User: Which surface of the target does this 66-residue minibinder cover? The target is an NADPH-dependent FMN reductase-like domain-containing protein from Pseudomonadota.

Target sequence: MTKKIAVLVGSGSTTSISQLVANHLKNIAPASIQLNFVNIADLPLYDRDLDENSPAEYVRFRQEIAQADGFLFVTPEHNGGMSTMMKNAIDVGSRPMGQSLWPNKPAGIVSVAAGMSGGVRAADQLRVVASGGFINMPVAPFAANVGGVFNGVLNEQGEIVSESVVGMLQGFINSYADFIAKF

Starting binder: GIEYSEEDDDDGNFVEVFKYDDGDYTYYFNWYYRDGELRYVVVDVFDKDGNFLWSMIYDAEYVLSQ

The predicted pose of the binder on its target:
């Protein structure tokens, strides 16, 4: 039975490298998982005053993630952490109080950065957030940090052409699918 | 071949590093310990020009269960 995976990309830029990595993962995913993008770029910044009269974007987002069997978070690293957009999506899905949609939904983490560590700090922060407190998601016991995306990894069409990166992403998504199958 | 190195600090952190260069890529297999216990393994991969490409981080429990 195919598991429905909500893919949240922490950047809305038309030149988003995180989106390009996520696109690649969707194209190579094993048949046991179906990766569907859930837009988080249109979510107004979370404020608890919005719990009573949530914007349509919150309602749509919550409906979409409620249907997911699992999650794949793909985030750039901004100032040593996950993007504001990604954290905002997590906050929106955790509210109103007592109605969090995250608990017990398995998650995988991919970070993307041009720097030497591929966004490892963002991935670490996201793991702490997703696995703890009221979020309480089972997080895959591995993560991918994608760097070097500006140094011959992408072609002019934004496709990932590095054999090493392609091989790693295939290994990652295969292991992720195995992890998801346990839930 | 495989090159080995290690580093110890004064907070109980210890890392073993196995470096492997296959001519196209350089792999670092980093085994991180805290107070004698394995915490995680990091595989870092660089291209032949020394540019970082990617890493994979694995929790110790995952590594030990394989």
């Amino acid at each position: 039975m195919t598991k429905k995976i909500a893919v949240l990309v922490g950047s809305g830029s038309t030149t988003s490298i995180s989106q390009l990595v996520a696109n690649h993962l969707k194209n190579i995913a094993p048949a046991s998982i179906q990766l569907n993008f859930v837009n988080i770029a249109d979510l107004p910044l979370y404020d608890r005053d919005l719990d009573e009269n949530s914007p349509a974007e919150y309602v749509r987002f919550r409906q979409e993630i409620a249907q997911a069997d699992g999650f794949l978070f793909v985030t750039p690293e901004h100032n040593g952490g996950m993007s504001t957009m990604m954290k905002n999506a997590i906050d929106v899905g955790s509210r109103p109080m007592g109605q969090s949609l995250w608990p017990n939904k398995p998650a995988g983490i991919v970070s993307v950065a041009a720097g030497m560590s591929g966004g490892v700090r963002a991935a670490d922060q996201l793991r702490v957030v997703a696995s703890g407190g009221f979020i309480n998601m089972p997080v895959a016991p591995f993560a991918a940090n994608v760097g070097g995306v500006f140094n011959g990894v992408l072609n002019e069409q934004g496709e990932i052409v590095s054999e090493s990166v392609v091989g790693m992403l295939q290994g990652f998504i295969n292991s992720y699918a195995d992890f998801i199958a346990k839930f | 071949g495989i090159e080995y190195s290690e580093e110890d600090d004064d907070d109980g952190n210890f890392v073993e590093v196995f470096k492997y260069d296959d001519g196209d890529y350089t792999y670092y297999f980093n085994w991180y310990y805290r107070d004698g216990e394995l915490r995680y393994v990091v595989v870092d991969v660089f291209d032949k020009d020394g540019n970082f490409l990617w890493s994979m981080i694995y929790d110790a429990e995952y590594v030990l269960s394989q």

Expert: It covers the target's strand from F142 to G147, the preceding P141, a loop around M116 and a helix face bearing S164, V165, M168 and F172. The binder's fifth strand pairs with that target strand through backbone hydrogen bonds. All structures and outcomes here come from computation, with no experimental measurement.

User: The starting design is the first parent. Y62, in the binder's helix, rests against target P141 and F142. Does Y62E help or hurt?

Expert: It is predicted to hurt badly, and the mutant has no reliable placement on the target. Proline and phenylalanine offer a nonpolar surface, which probably suits an aromatic ring much better than a carboxylate.

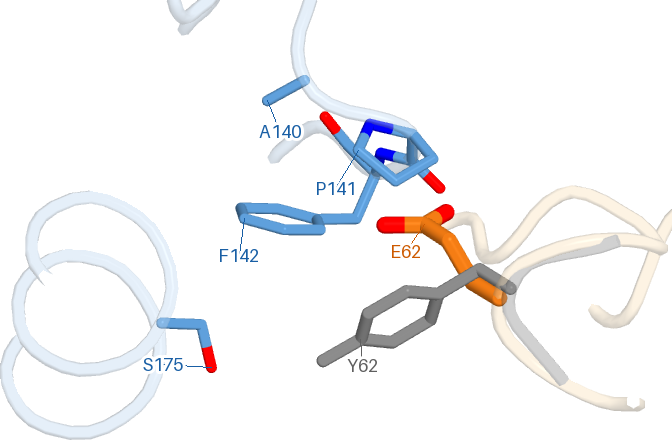
Y62E laid onto the parent's pose near target P141 and F142, with the old side chain gray, the new one orange and target residues blue. These views use one predicted model apiece and draw its polar contacts as dashes; only those that persist from model to model count as bonds in the text.

User: Binder loop residue F52 touches target M116, S117, G118 and G147, while L53 makes a backbone hydrogen bond to G147. Is F52L/L53F better, worse or a tie?

Expert: Far worse, by prediction, with no convincing bound arrangement. Leucine may cover the target loop less well, or phenylalanine may fit poorly at 53; the paired changes leave this open.

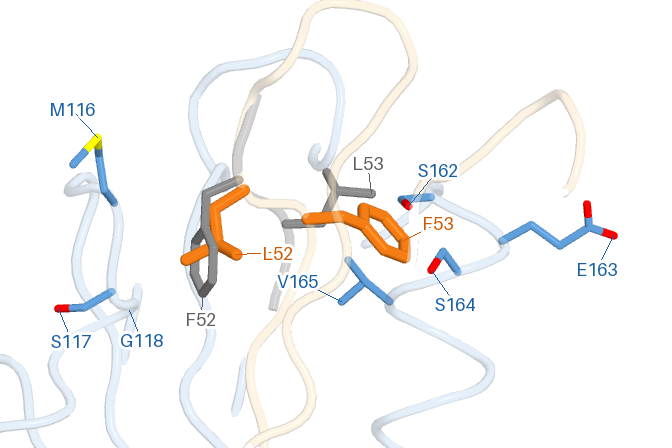
F52L/L53F overlaid on the parent's pose, with target M116, S117, G118, S164 and V165.

User: Take L53 alone, with its backbone bond to target G147. True or false: L53G would cost the binder some binding.

Expert: True, a large loss is predicted, and the binding geometry becomes uncertain. Glycine can make the same bond, but its flexibility may loosen the start of the pairing strand.

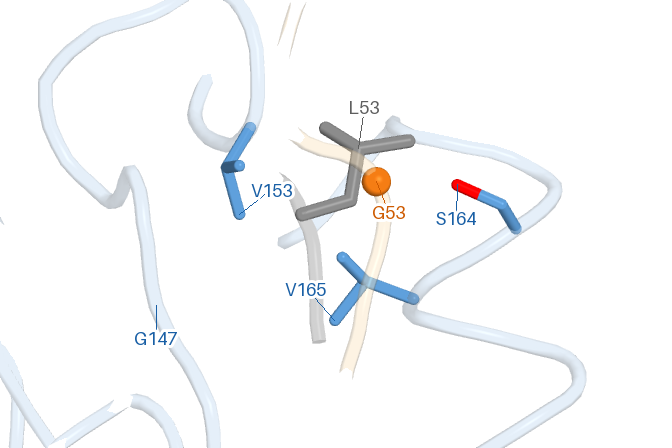
L53G beside target G147, V153, S164 and V165.

User: Y58, on the binder's pairing strand, lies against target F142. Might Y58Q be expected to bind more poorly?

Expert: Yes, much poorer binding is expected, and no dependable complex emerges. Glutamine's polar amide is probably a weak substitute for a ring beside phenylalanine.

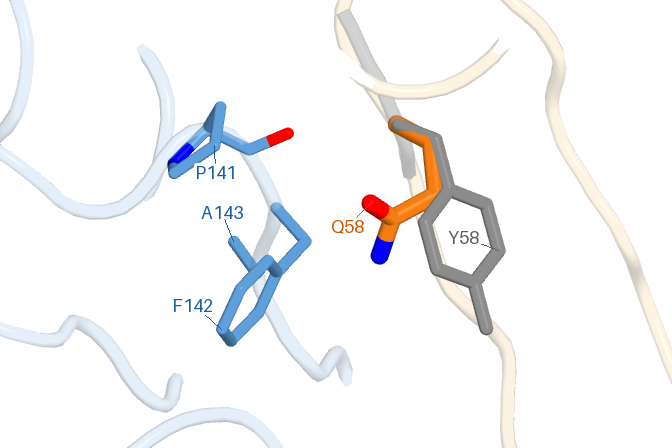
Y58Q superimposed on the parent's pose, near target P141, F142 and A143.

User: Binder Y58 and Y62 both touch target F142, and Y62 also meets P141. Does Y58W/Y62G help or hurt?

Expert: It hurts greatly in the prediction, which cannot place the binder with confidence. Losing the side chain at 62 could be enough to explain that, so tryptophan at 58 cannot be judged separately.

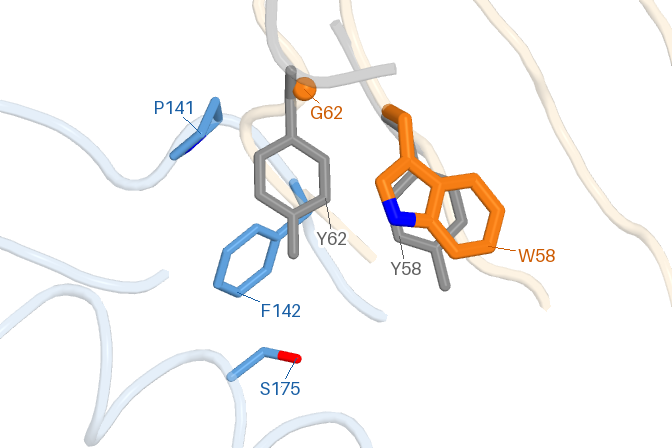
Y58W/Y62G laid onto the parent's pose, with target P141, F142 and S175.

User: Return to Y62 and its contacts with target P141 and F142. How would you tag Y62K: better, worse or tie?

Expert: Worse, by a wide predicted margin, and the binder's position is unresolved. Since both charges fare poorly here, the missing ring is a likelier cause than the sign of the charge.

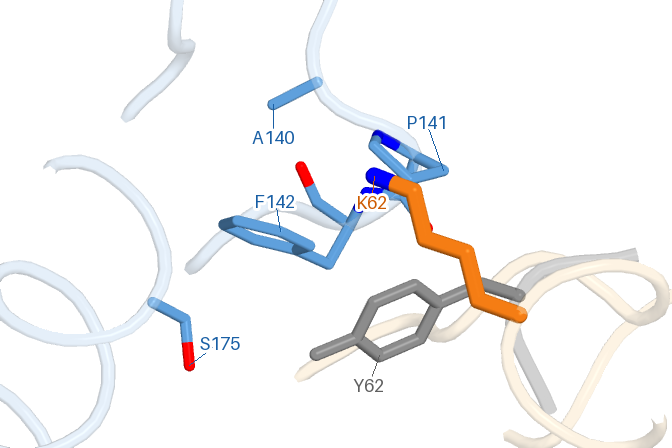
Y62K overlaid on the parent's pose near target A140, P141 and F142.

User: Binder W54 hydrogen-bonds to target S164, including its backbone, and leans on V165 and M168. True or false: W54L would cost binding.

Expert: True, predicted binding drops sharply, leaving no trustworthy docked structure. Leucine is nonpolar too, but lacks tryptophan's broad face and ring NH, which probably let one residue both cover this helix and hydrogen-bond to it.

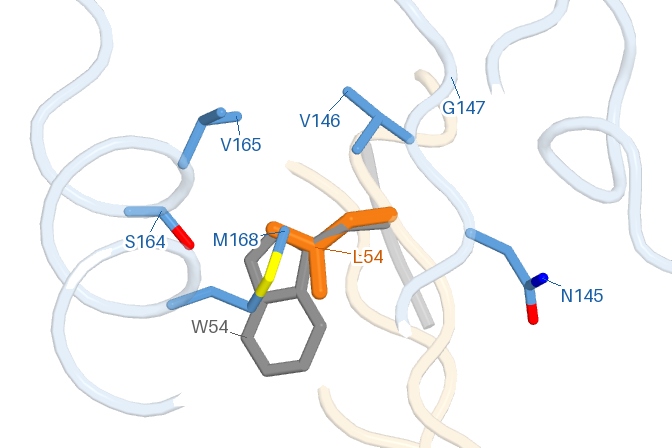
W54L set onto the parent's pose, with target S164, V165 and M168.

User: D59, at the end of the binder's pairing strand, touches target P141 and makes a backbone hydrogen bond to it. Might D59W bind more poorly?

Expert: No, it should bind far better according to the prediction, and it becomes the parent. W59 keeps the backbone bond, contacts target A123, D124, R127, P141, F142 and A143, and hydrogen-bonds to D124. Binder E61 gains a salt bridge to R127 and contact with P141, while I57 settles against A143. The large ring apparently fills a space between the target's strand and helix that aspartate leaves open.

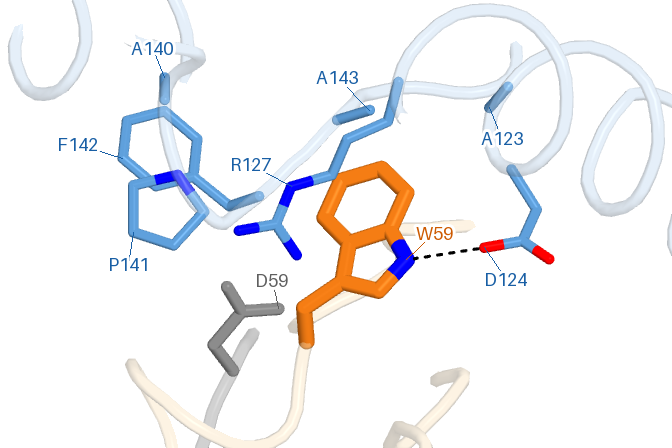
D59W among target A123, D124, R127, P141, F142 and A143.

User: In this parent, Y62 still sits against target P141 and F142. Does Y62M help or hurt?

Expert: It hurts considerably in the model. M62 touches both residues, although binder W59 loses its close packing with target D124. Together with the other changes at 62, this suggests that the site favors a flat, rigid ring, and that nonpolar character alone is insufficient.

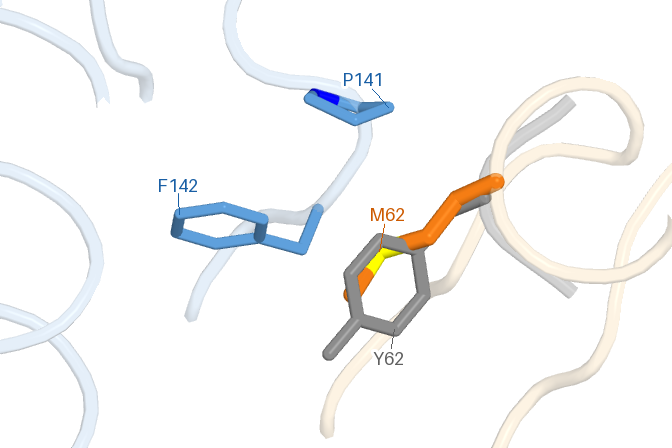
Y62M next to target P141 and F142.

User: L53 makes the backbone bond to target G147. Is L53R better, worse or a tie?

Expert: Worse, as predicted binding falls. R53 hydrogen-bonds to the backbone of target N151, but the G147 bond disappears. So do binder N51's contact with N151 and one bond from W54 to target S164. As with glycine, the likely problem is a disturbed end of the pairing strand.

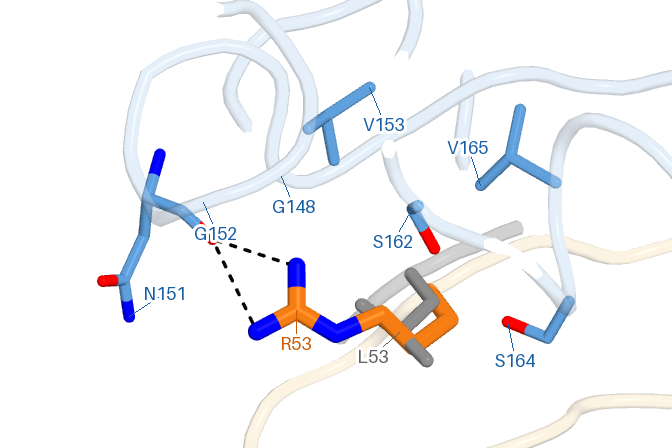
L53R near target N151, V153, S164 and V165.

User: E61, in the binder's helix, forms a salt bridge with target R127 and touches P141. True or false: E61M would cost binding.

Expert: True, the computed loss is large. M61 retains the P141 contact but cannot pair with arginine's positive charge, which points to the salt bridge as glutamate's main contribution.

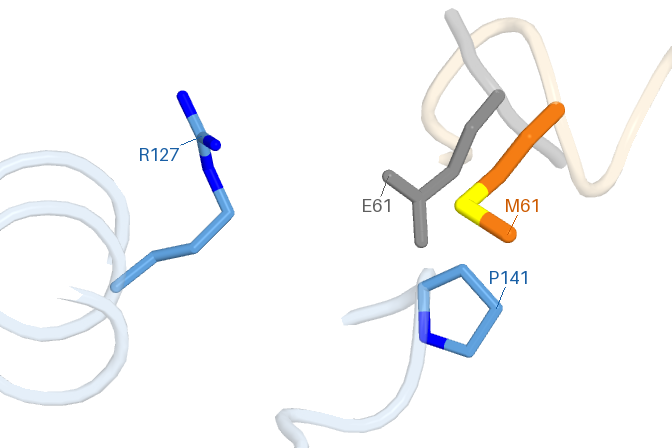
E61M with target R127 and P141.

User: D22 and R34, on the binder's second and third strands, have no persistent contact with the target. Might D22E/R34K bind more poorly?

Expert: No, better binding is predicted, and this mutant becomes the parent. Both changes preserve charge, and neither new residue engages the target. Elsewhere, binder F52 trades target S117 for G115, I57 gains contact with V120, and S55 loses a hydrogen bond to N145 while keeping their backbone pairing. These shifts do not clearly explain the gain, and neither change can be credited alone.

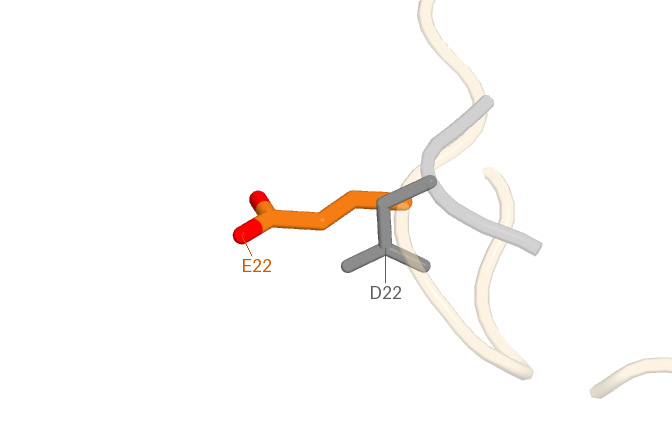
D22E, with no target residue close enough to be drawn.

User: F52 now touches target G115, M116 and G147, and L53 has its backbone bond to G147. Does F52L/L53I help or hurt?

Expert: The prediction is that it hurts severely. L52 keeps M116 and G147 but loses G115, while I53 touches target S164 and gives up the G147 bond. Binder S55 gains contact with N145, but the D44 bond to target S117, the W54 bond to S164's backbone and the I57 contact with V120 all go. This end of the interface seems to shift, and either change could be responsible.

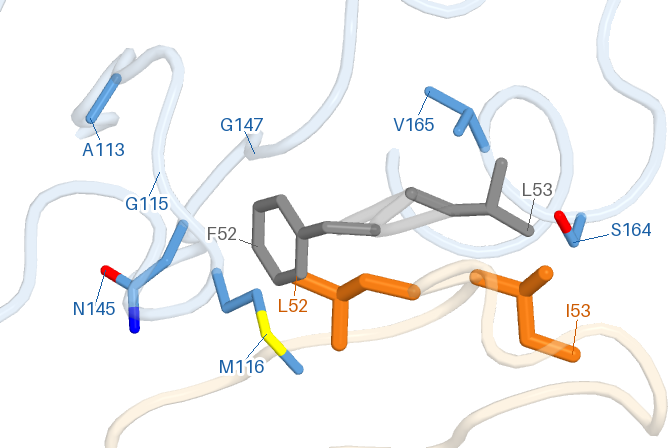
F52L/L53I near target G115, M116, G147 and S164.

User: Binder S55 and I57 make backbone bonds to target N145 and A143, respectively, and I57 also nestles against V120 and A143. Would you tag S55G/I57Y better, worse or tie?

Expert: Worse, in the prediction. Both backbone bonds survive, and Y57 touches V120 but no longer fits against A143. Binder F52 gains target S117 and G118, and Y62 bonds to S175. However, the binder's fourth strand loses R39's salt bridge to target D124 and the contacts of Y40 and V42 with V120. Tyrosine's bulk may push that strand away, or glycine may loosen the sheet.

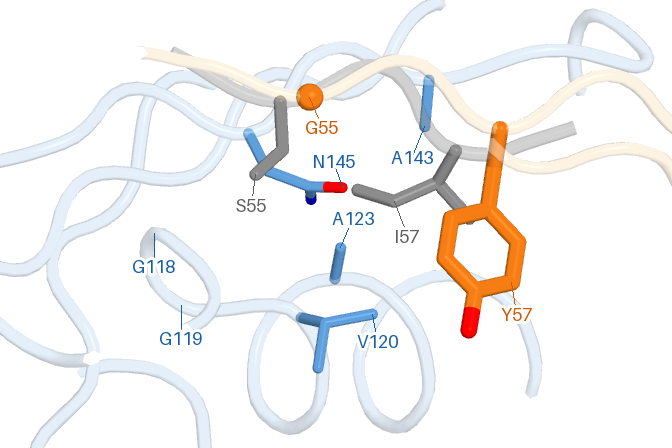
S55G/I57Y with target V120, A123, A143 and N145.

User: W59 contacts target A123, D124, R127 and P141 through A143, with hydrogen bonds to D124 and the P141 backbone. True or false: W59D would cost binding.

Expert: True, much weaker binding is predicted. D59 keeps only its contact and backbone bond with P141. Binder F52 regains target S117 and G118, and S55 its extra bond to N145, but R39, Y40 and V42 lose their hold on D124 and V120. Tryptophan therefore seems to help seat the neighboring strand as well as supplying contacts of its own.

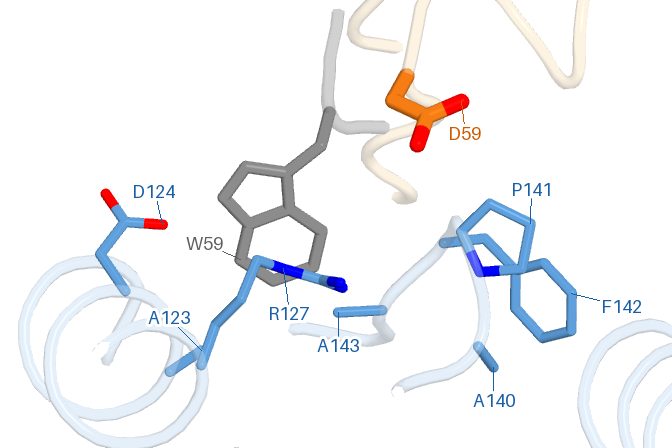
W59D beside target A123, D124, R127, P141 and A143.

User: Which design comes out best overall?

Expert: The one carrying D22E/R34K/D59W. It is predicted to bind far better than the start, with a confidently modelled interface.

Final binder: GIEYSEEDDDDGNFVEVFKYDEGDYTYYFNWYYKDGELRYVVVDVFDKDGNFLWSMIYWAEYVLSQ

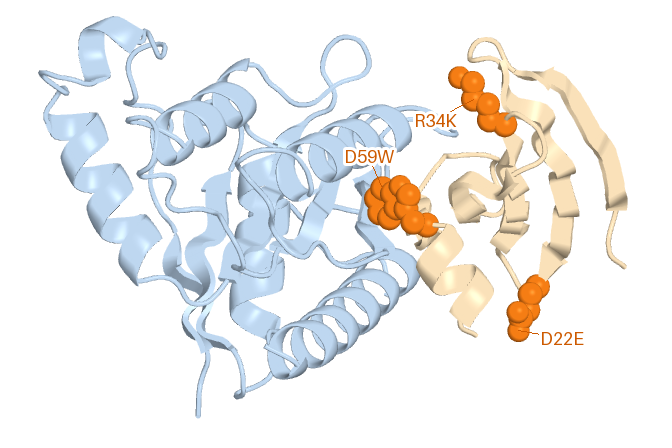
The whole final complex, with the target pale blue, the binder pale orange and side chains that differ from the start as orange spheres.

User: What does this target want from a binder?

Expert: The predictions favor a strand whose positions 53, 55, 57 and 59 pair with the backbone of target G147, N145, A143 and P141. Along it, they favor tryptophan at 54 against the S164 helix, tyrosine at 58 against F142, and tryptophan at 59 reaching A123, D124 and R127. In the binder's helix, they favor an acid at 61 for R127 and an aromatic ring at 62 over P141 and F142. Leucine at 53 outperforms both glycine and arginine.

F52, S55 and I57 are worth keeping, though they are changed only in pairs. M56's nonpolar contacts with target F142, M168 and F172, and the fourth strand's contacts with M116, S117, V120 and D124, are present but never directly tested.

The predictions argue against trading the interface's aromatic rings for charged or flexible side chains, removing the charge at 61, putting glycine in the pairing strand, or gaining a new side-chain contact at the expense of a backbone bond.